Designing a minibinder for a bacterial DUF4258 protein

A leucine near the start of a helix marks the centre of this site on a bacterial DUF4258 domain-containing protein, offering a nonpolar side chain to pack against and a backbone to hydrogen-bond with. All structures and binding outcomes here are computed, and none comes from an experiment.

Target sequence: MLEVHDFTRHARERATARAFPPLVAELILDYGESRDAGDGARTYALTRASMRTLRHRAGPTLVKALEPYRSRNAYVIAAAGRVITCAYAPKPLFR

Starting binder, 65 residues: SRKEKIAAVKQAKKNLKVKRRFIKRFYKKAAKGSFWAGPQSLKLAESILKNAQKEVDDAIKKLLQ

In silico complex, binder last:
């Protein structure tokens, strides 16, 4: 489900500092795999499987635009319709 | 079958409508704050709409073949 989420003040500050575009965060929320992060939150990240699904449903141009973020292990934590965290991990979050 | 191709066109048009609504909300936020108005986000928004339209066009092309 493609939605425009609110970002907490903390999340906006961190996303800006990390050069994490907010629309990339929304795409990760829509197309990414997710896992429970506790306290009603979920962690979202792009995997090779989610990029294959993205290519099928949205075409190669969007895959090309998102691949740099997948390769840097971009992830989003969200709860109650709000983005809490946008960051890049040193290793893939989901195996 | 022809029924499956018609259904695919209808689904692609629904997806385009959903994406247009989402991007309209995104542009409203971008008009109000620089956080949302970054060049990477604006380029991605354009790509989302272009790809959704291409999906409709491709489905119609297959129906007419």
């Amino acid at each position: 489900m493609l939605e425009v989420h609110d970002f907490t003040r903390h999340a906006r500050e961190r996303a800006t500092a990390r050069a994490f575009p907010p629309l990339v965060a929304e795409l990760i929320l829509d197309y990414g795999e997710s896992r429970d992060a506790g306290d009603g939150a979920r962690t979202y990240a792009l995997t090779r499987a989610s990029m294959r699904t993205l290519r099928h449903r949205a075409g190669p141009t969007l895959v090309k635009a998102l691949e740099p973020y997948r390769s840097r292990n971009a992830y989003v934590i969200a709860a109650a319709g709000r983005v809490i965290t946008c960051a890049y991990a040193p290793k893939p979050l989901f195996r | 079958s022809r029924k499956e191709k018609i259904a695919a066109v209808k689904q692609a048009k629904k997806n385009l409508k959903v994406k247009r609504r989402f991007i309209k909300r995104f542009y409203k936020k971008a008009a109000k704050g620089s956080f949302w108005a970054g060049p990477q986000s604006l380029k991605l928004a354009e790509s989302i709409l272009k790809n959704a339209q291409k999906e409709v066009d491709d489905a119609i092309k297959k129906l007419l073949q």

In the starting model, the binder gathers around that leucine, Leu23, using Phe22 and Phe26 from its first helix and Ser41, Leu44 and Ile48 from its second. The connecting loop lays Phe35 and Trp36 against target Phe7 and Pro22. Each trial mutates the current lead, the best design so far, and is judged against it.

What does F22R do in the binder's first helix?

Result: Predicted binding is reduced. Phe22 rests against target Leu2, Val4, Leu23 and Glu26, whereas the arginine variant cannot be placed reliably. A charged group probably suits this largely nonpolar patch poorly.

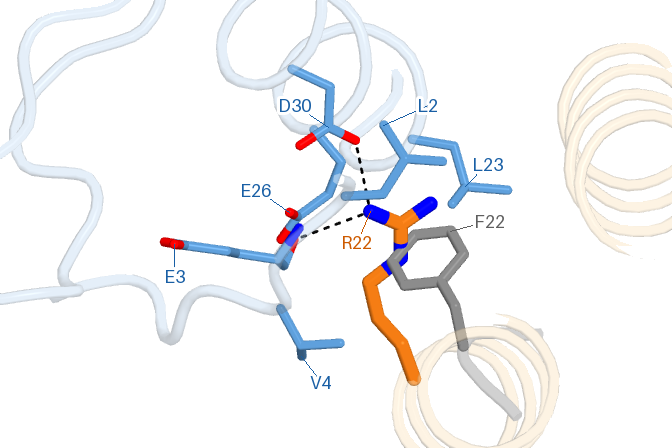
F22R near target Leu2, Val4, Leu23 and Glu26, with the old side chain gray, the new one orange and target residues blue. The close-ups each come from a single predicted structure, whose polar contacts are dashed; the text goes by what most predictions agree on, which may be fewer bonds.

How does K29Y, further along that helix, fare?

Result: It is a poorer predicted binder. Lys29 touches target Val4 and forms a salt bridge with Asp6. Tyrosine cannot supply that charge, though the variant's uncertain placement leaves the cause open.

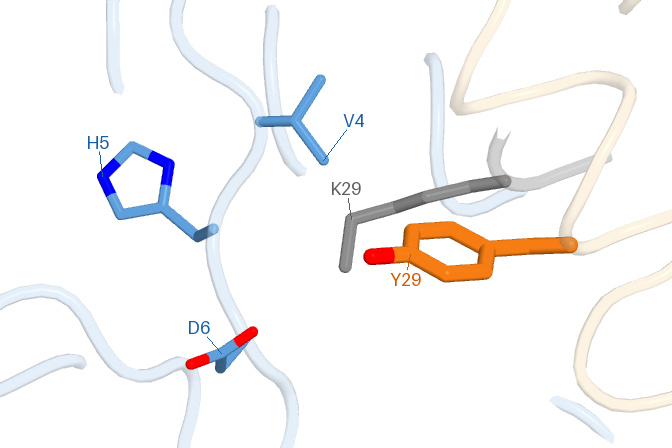
K29Y beside target Val4, His5 and Asp6.

What happens with G38D in the binder's loop?

Result: The modelled interface improves. Glycine makes no lasting contact, while aspartate reaches target Pro22 and may also restrain the loop. G38D is carried forward.

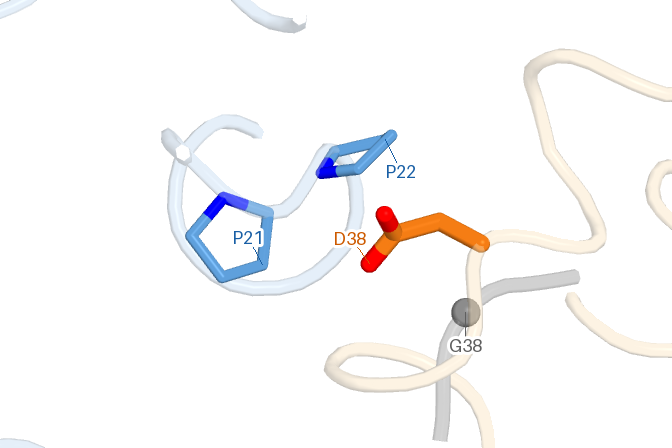
G38D beside target Pro21 and Pro22.

What does K29Q do in the first helix?

Result: Predicted binding is essentially unchanged. In the current lead, Lys29 touches target Val4 but no longer pairs with Asp6, and glutamine only grazes Val4. There is apparently little to lose, and the lead keeps lysine.

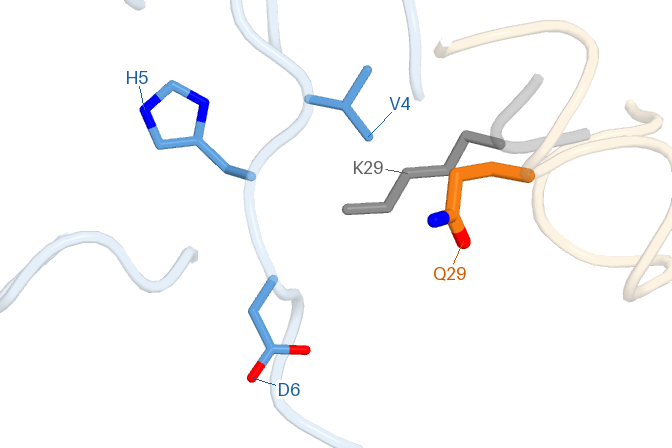
K29Q near target Val4, His5 and Asp6.

How does I48V affect the second helix?

Result: It is predicted to be tolerated. Both branched side chains meet target Leu62, and binder Leu44 gains contact with target Leu27 and Leu62, perhaps offsetting valine's smaller size. Ile48 stays.

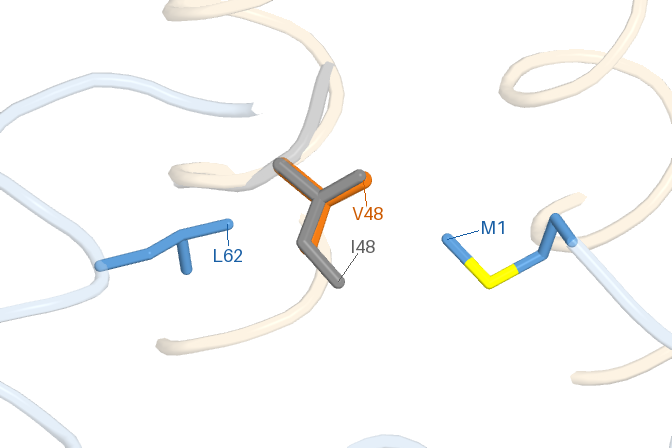
I48V near target Met1 and Leu62, with the old binder overlaid on the new pose.

And L44R, one turn earlier?

Result: This mutation is predicted to be severely damaging. Leu44 lies against target Leu23, and the arginine variant finds no dependable binding position. The likely cost is putting a charge into a hydrophobic contact.

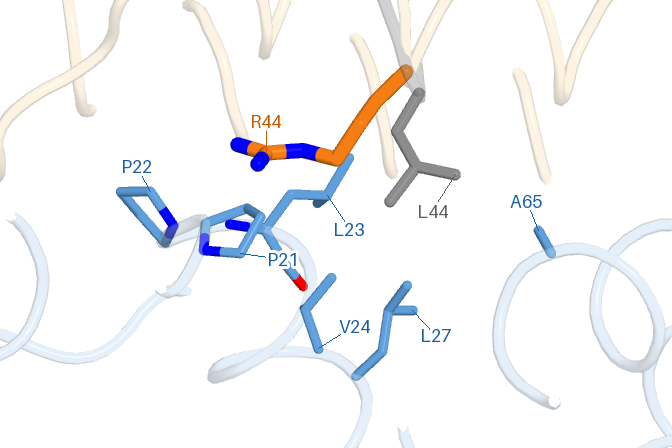
L44R overlaid on the earlier pose, near target Leu23, Val24, Leu27 and Ala65.

What follows from S41V in the same helix?

Result: Predicted binding is sharply reduced. Ser41 hydrogen-bonds to the backbone of target Leu23, while the valine variant has no clear docking arrangement. Valine lacks a hydroxyl and adds bulk, and either change could matter.

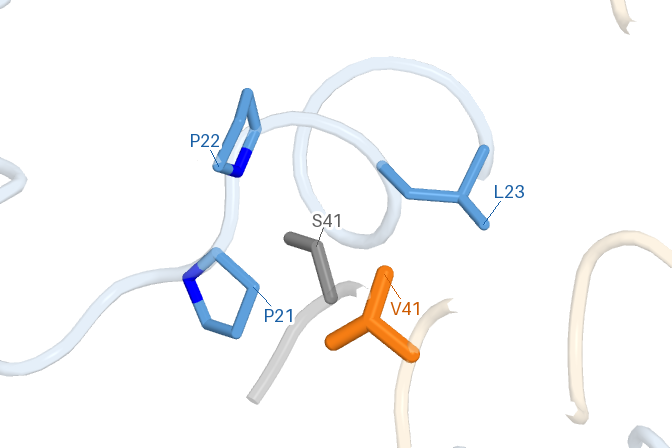
S41V beside target Pro21, Pro22 and Leu23.

What does G33D do in the loop?

Result: It is predicted to be advantageous. Where glycine has no consistent partner, aspartate forms a salt bridge with target Arg12, a plausible source of the gain. G33D joins G38D in the current lead.

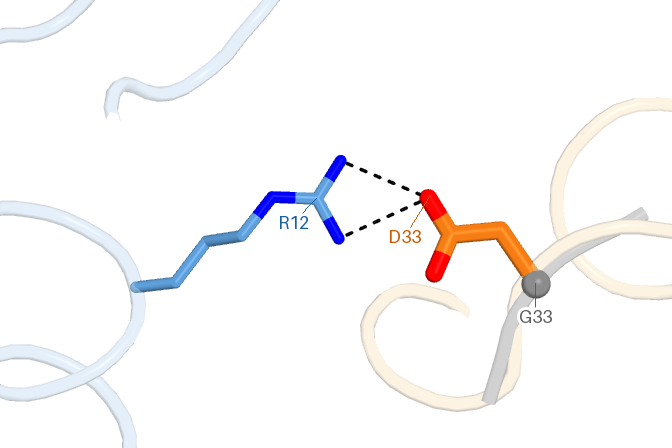
G33D beside target Arg12.

How does D38W fare in the same loop?

Result: The modelled interface deteriorates greatly. Asp38 touches target Pro21 and Pro22, and tryptophan extends this to Ala15, Thr16, Ala19 and Phe20. The wider contact does not explain the loss, which may reflect excess bulk or the missing charge.

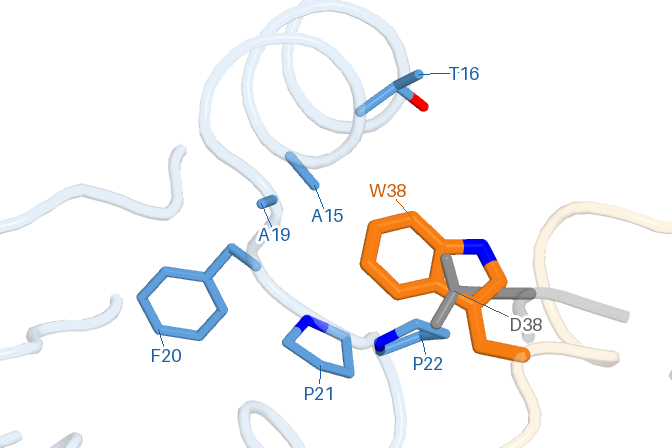
D38W among target Ala15, Thr16, Ala19, Phe20, Pro21 and Pro22.

What does S41V do now that the binder carries Asp33?

Result: It is again a far poorer predicted binder, with no trustworthy placement. The added salt bridge apparently cannot substitute for serine's fit against the backbone of target Leu23.

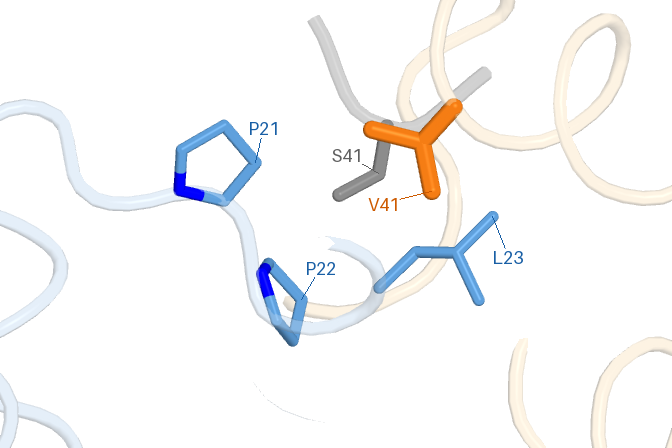
S41V near target Pro21, Pro22 and Leu23.

What about R25Y in the first helix?

Result: Predicted binding stays about level. Arg25 only brushes target Leu2, Glu3 and Val4, whereas tyrosine settles on Val4. Binder Leu44 gains target Val24, and binder Asn51 trades contact with target Thr61 for a hydrogen bond to the Ala58 backbone. The mutation is not kept.

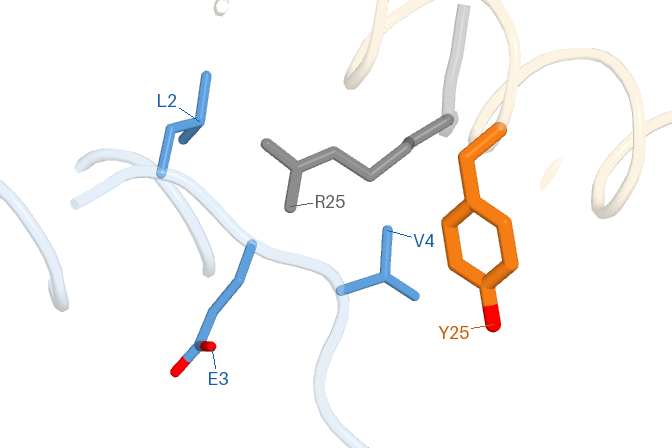
R25Y beside target Leu2, Glu3 and Val4.

What happens when D38N turns a loop acid into an amide?

Result: It is predicted to impair binding. Asparagine still meets target Pro21 and Pro22, and binder Leu44 gains target Val24, so the contacts offer no explanation. Since aspartate outperforms glycine, tryptophan and the similarly sized asparagine, its negative charge may matter.

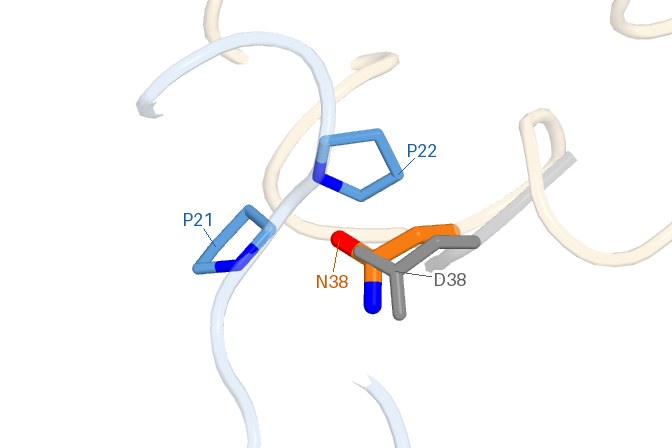
D38N beside target Pro21 and Pro22.

How does F22I fare in the first helix?

Result: Predicted binding is greatly improved. Phe22 contacts target Leu2, Glu3, Val4 and Leu23, but isoleucine meets Tyr31 instead. Binder Asn15 and Lys19 now reach target Ala58 and Leu62 respectively, and binder Arg25 forms a salt bridge with target Asp30, while binder Trp36 leaves target Val4. The smaller side chain seems to let this helix settle against the target's helices. F22I is carried forward.

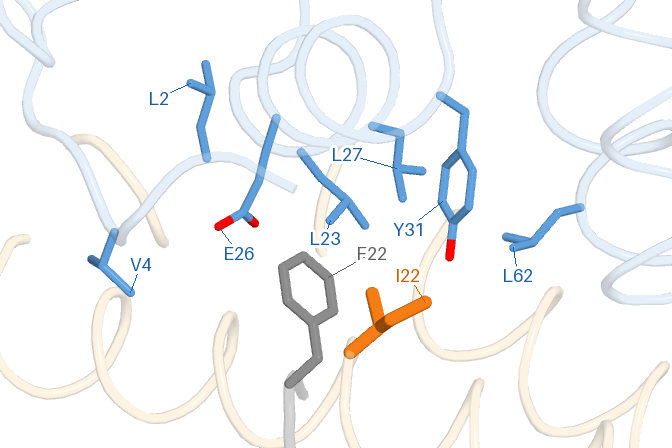
F22I with target Leu2, Val4, Leu23, Leu27 and Tyr31.

What does W36V do in the loop?

Result: It is predicted to be highly damaging. Trp36 spans target Phe7, Pro22 and Glu26, while valine holds no stable contact. Binder Phe35 also loses target Phe7 and Ala15, and binder Ile22 loses target Tyr31, despite gains elsewhere along the first helix. The large ring probably supports its neighbours too.

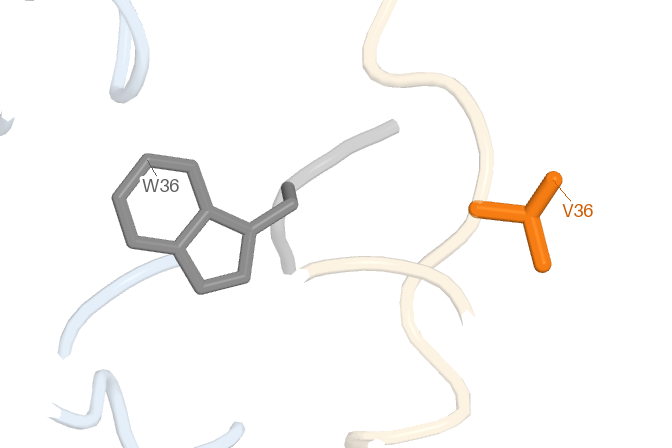
W36V with the old binder overlaid on the new pose and no target residue near enough to draw.

And A45V in the second helix?

Result: The mutation is predicted to be tolerated. Either residue merely skims target Leu23, suggesting a peripheral position. Contacts are gained around target His56, Ala58 and Gly59 but lost at Tyr31 and Ala65. The current lead keeps Ala45.

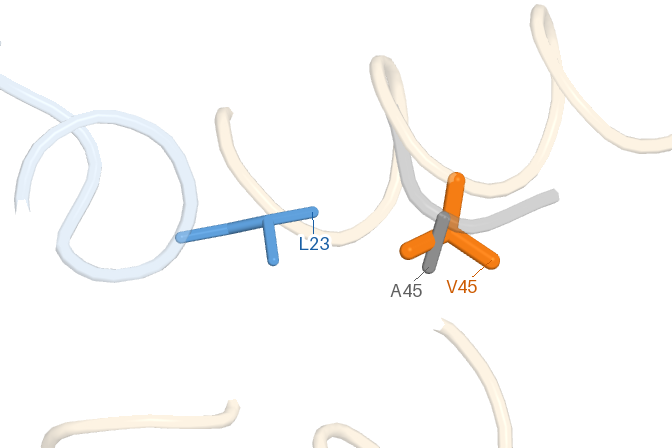
A45V beside target Leu23.

What follows from I22Y in the first helix?

Result: The modelled interface deteriorates markedly. The binder shifts, with tyrosine leaving target Tyr31 for Leu2, Glu3, Val4 and Leu23. Binder Lys29 regains target Asp6, but binder Asn15 and Lys19 lose their hold around target Ala58 and Leu62. Like phenylalanine, tyrosine seems to favor the arrangement near the target's N-terminus.

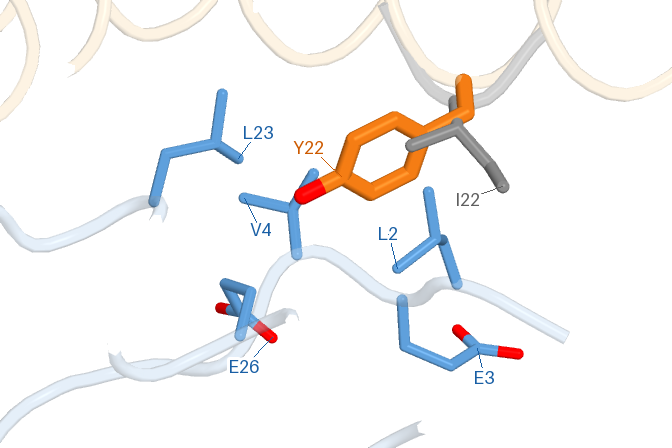
I22Y near target Leu2, Val4, Leu23 and Glu26, with the old binder overlaid on the new pose.

How does K19M, one turn earlier, fare?

Result: It is a better predicted binder. Methionine gives up lysine's hydrogen bond to the backbone of target Ala58 but stays against Leu62. Binder Ile22 gains target Leu27, and binder Ile48 replaces Asn51 against target Thr61. An uncharged side chain probably suits these leucines better. K19M enters the current lead.

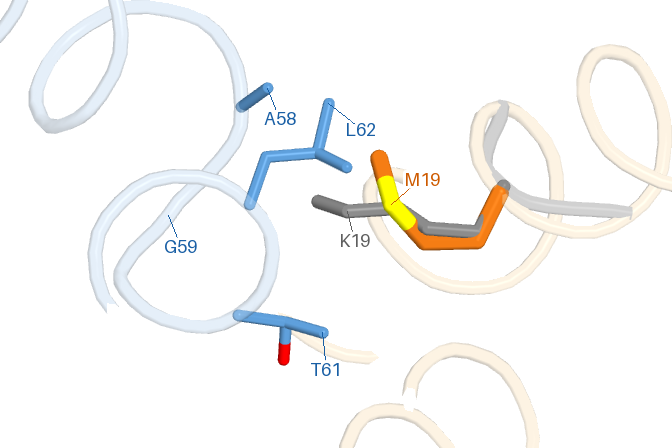
K19M beside target Ala58, Gly59, Thr61 and Leu62.

What does K29R do in the same helix?

Result: Predicted binding is about the same. Lys29 now forms a salt bridge with target Glu26. Arginine preserves it and adds a hydrogen bond to the backbone of target Val4, while binder Arg25 loses its packing against target Glu26. These changes may cancel, and lysine stays.

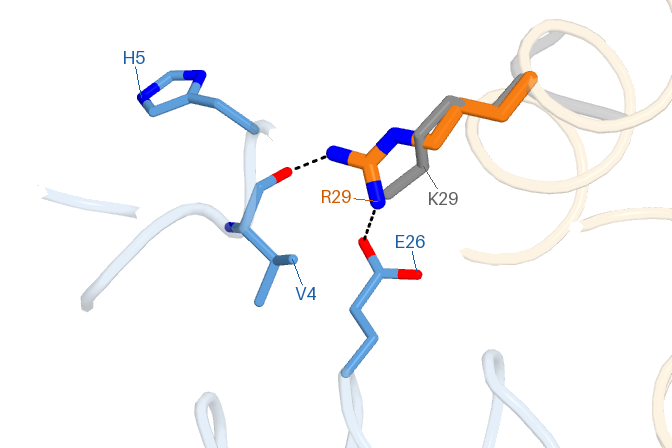
K29R beside target Val4, His5 and Glu26.

The best design overall carries K19M/F22I/G33D/G38D. It is a far better predicted binder than the start, and its interface is modelled with confidence.

Final sequence: SRKEKIAAVKQAKKNLKVMRRIIKRFYKKAAKDSFWADPQSLKLAESILKNAQKEVDDAIKKLLQ

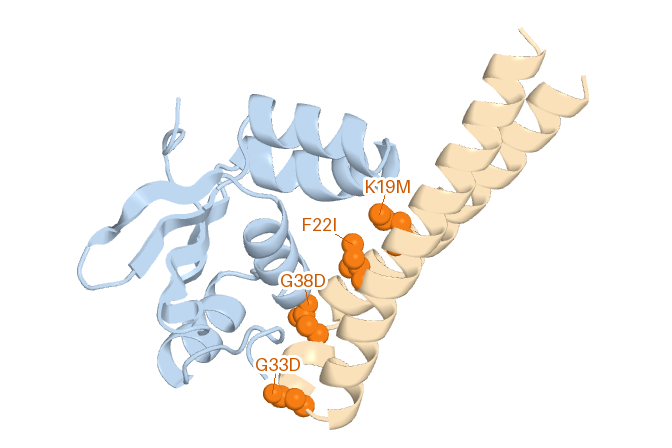
The final complex, with the target pale blue, the binder pale orange and the K19M/F22I/G33D/G38D side chains as orange spheres.

For this target, the predictions favor hydrophobic cover for Leu23, supplied by binder Phe26 and Leu44, with the small, polar Ser41 bonding to its backbone. In the binder's loop, they favor a large aromatic at position 36, beside Phe35 and over target Phe7 and Pro22. Aspartates flank this pair, with binder Asp33 facing target Arg12 and binder Asp38 against target Pro22.

Along the first helix, they favor nonpolar, nonaromatic side chains: Met19 against target Leu62, and Ile22 against target Leu27 and Tyr31. Binder Arg25 and Lys29 meet the acidic patch of target Glu26 and Asp30, while binder positions 45 and 48 accept valine without predicted gain. The changes to avoid in the binder are arginine at 22 or 44, aromatic rings at 22, 29 or 38, asparagine at 38, and valine at 36 or 41.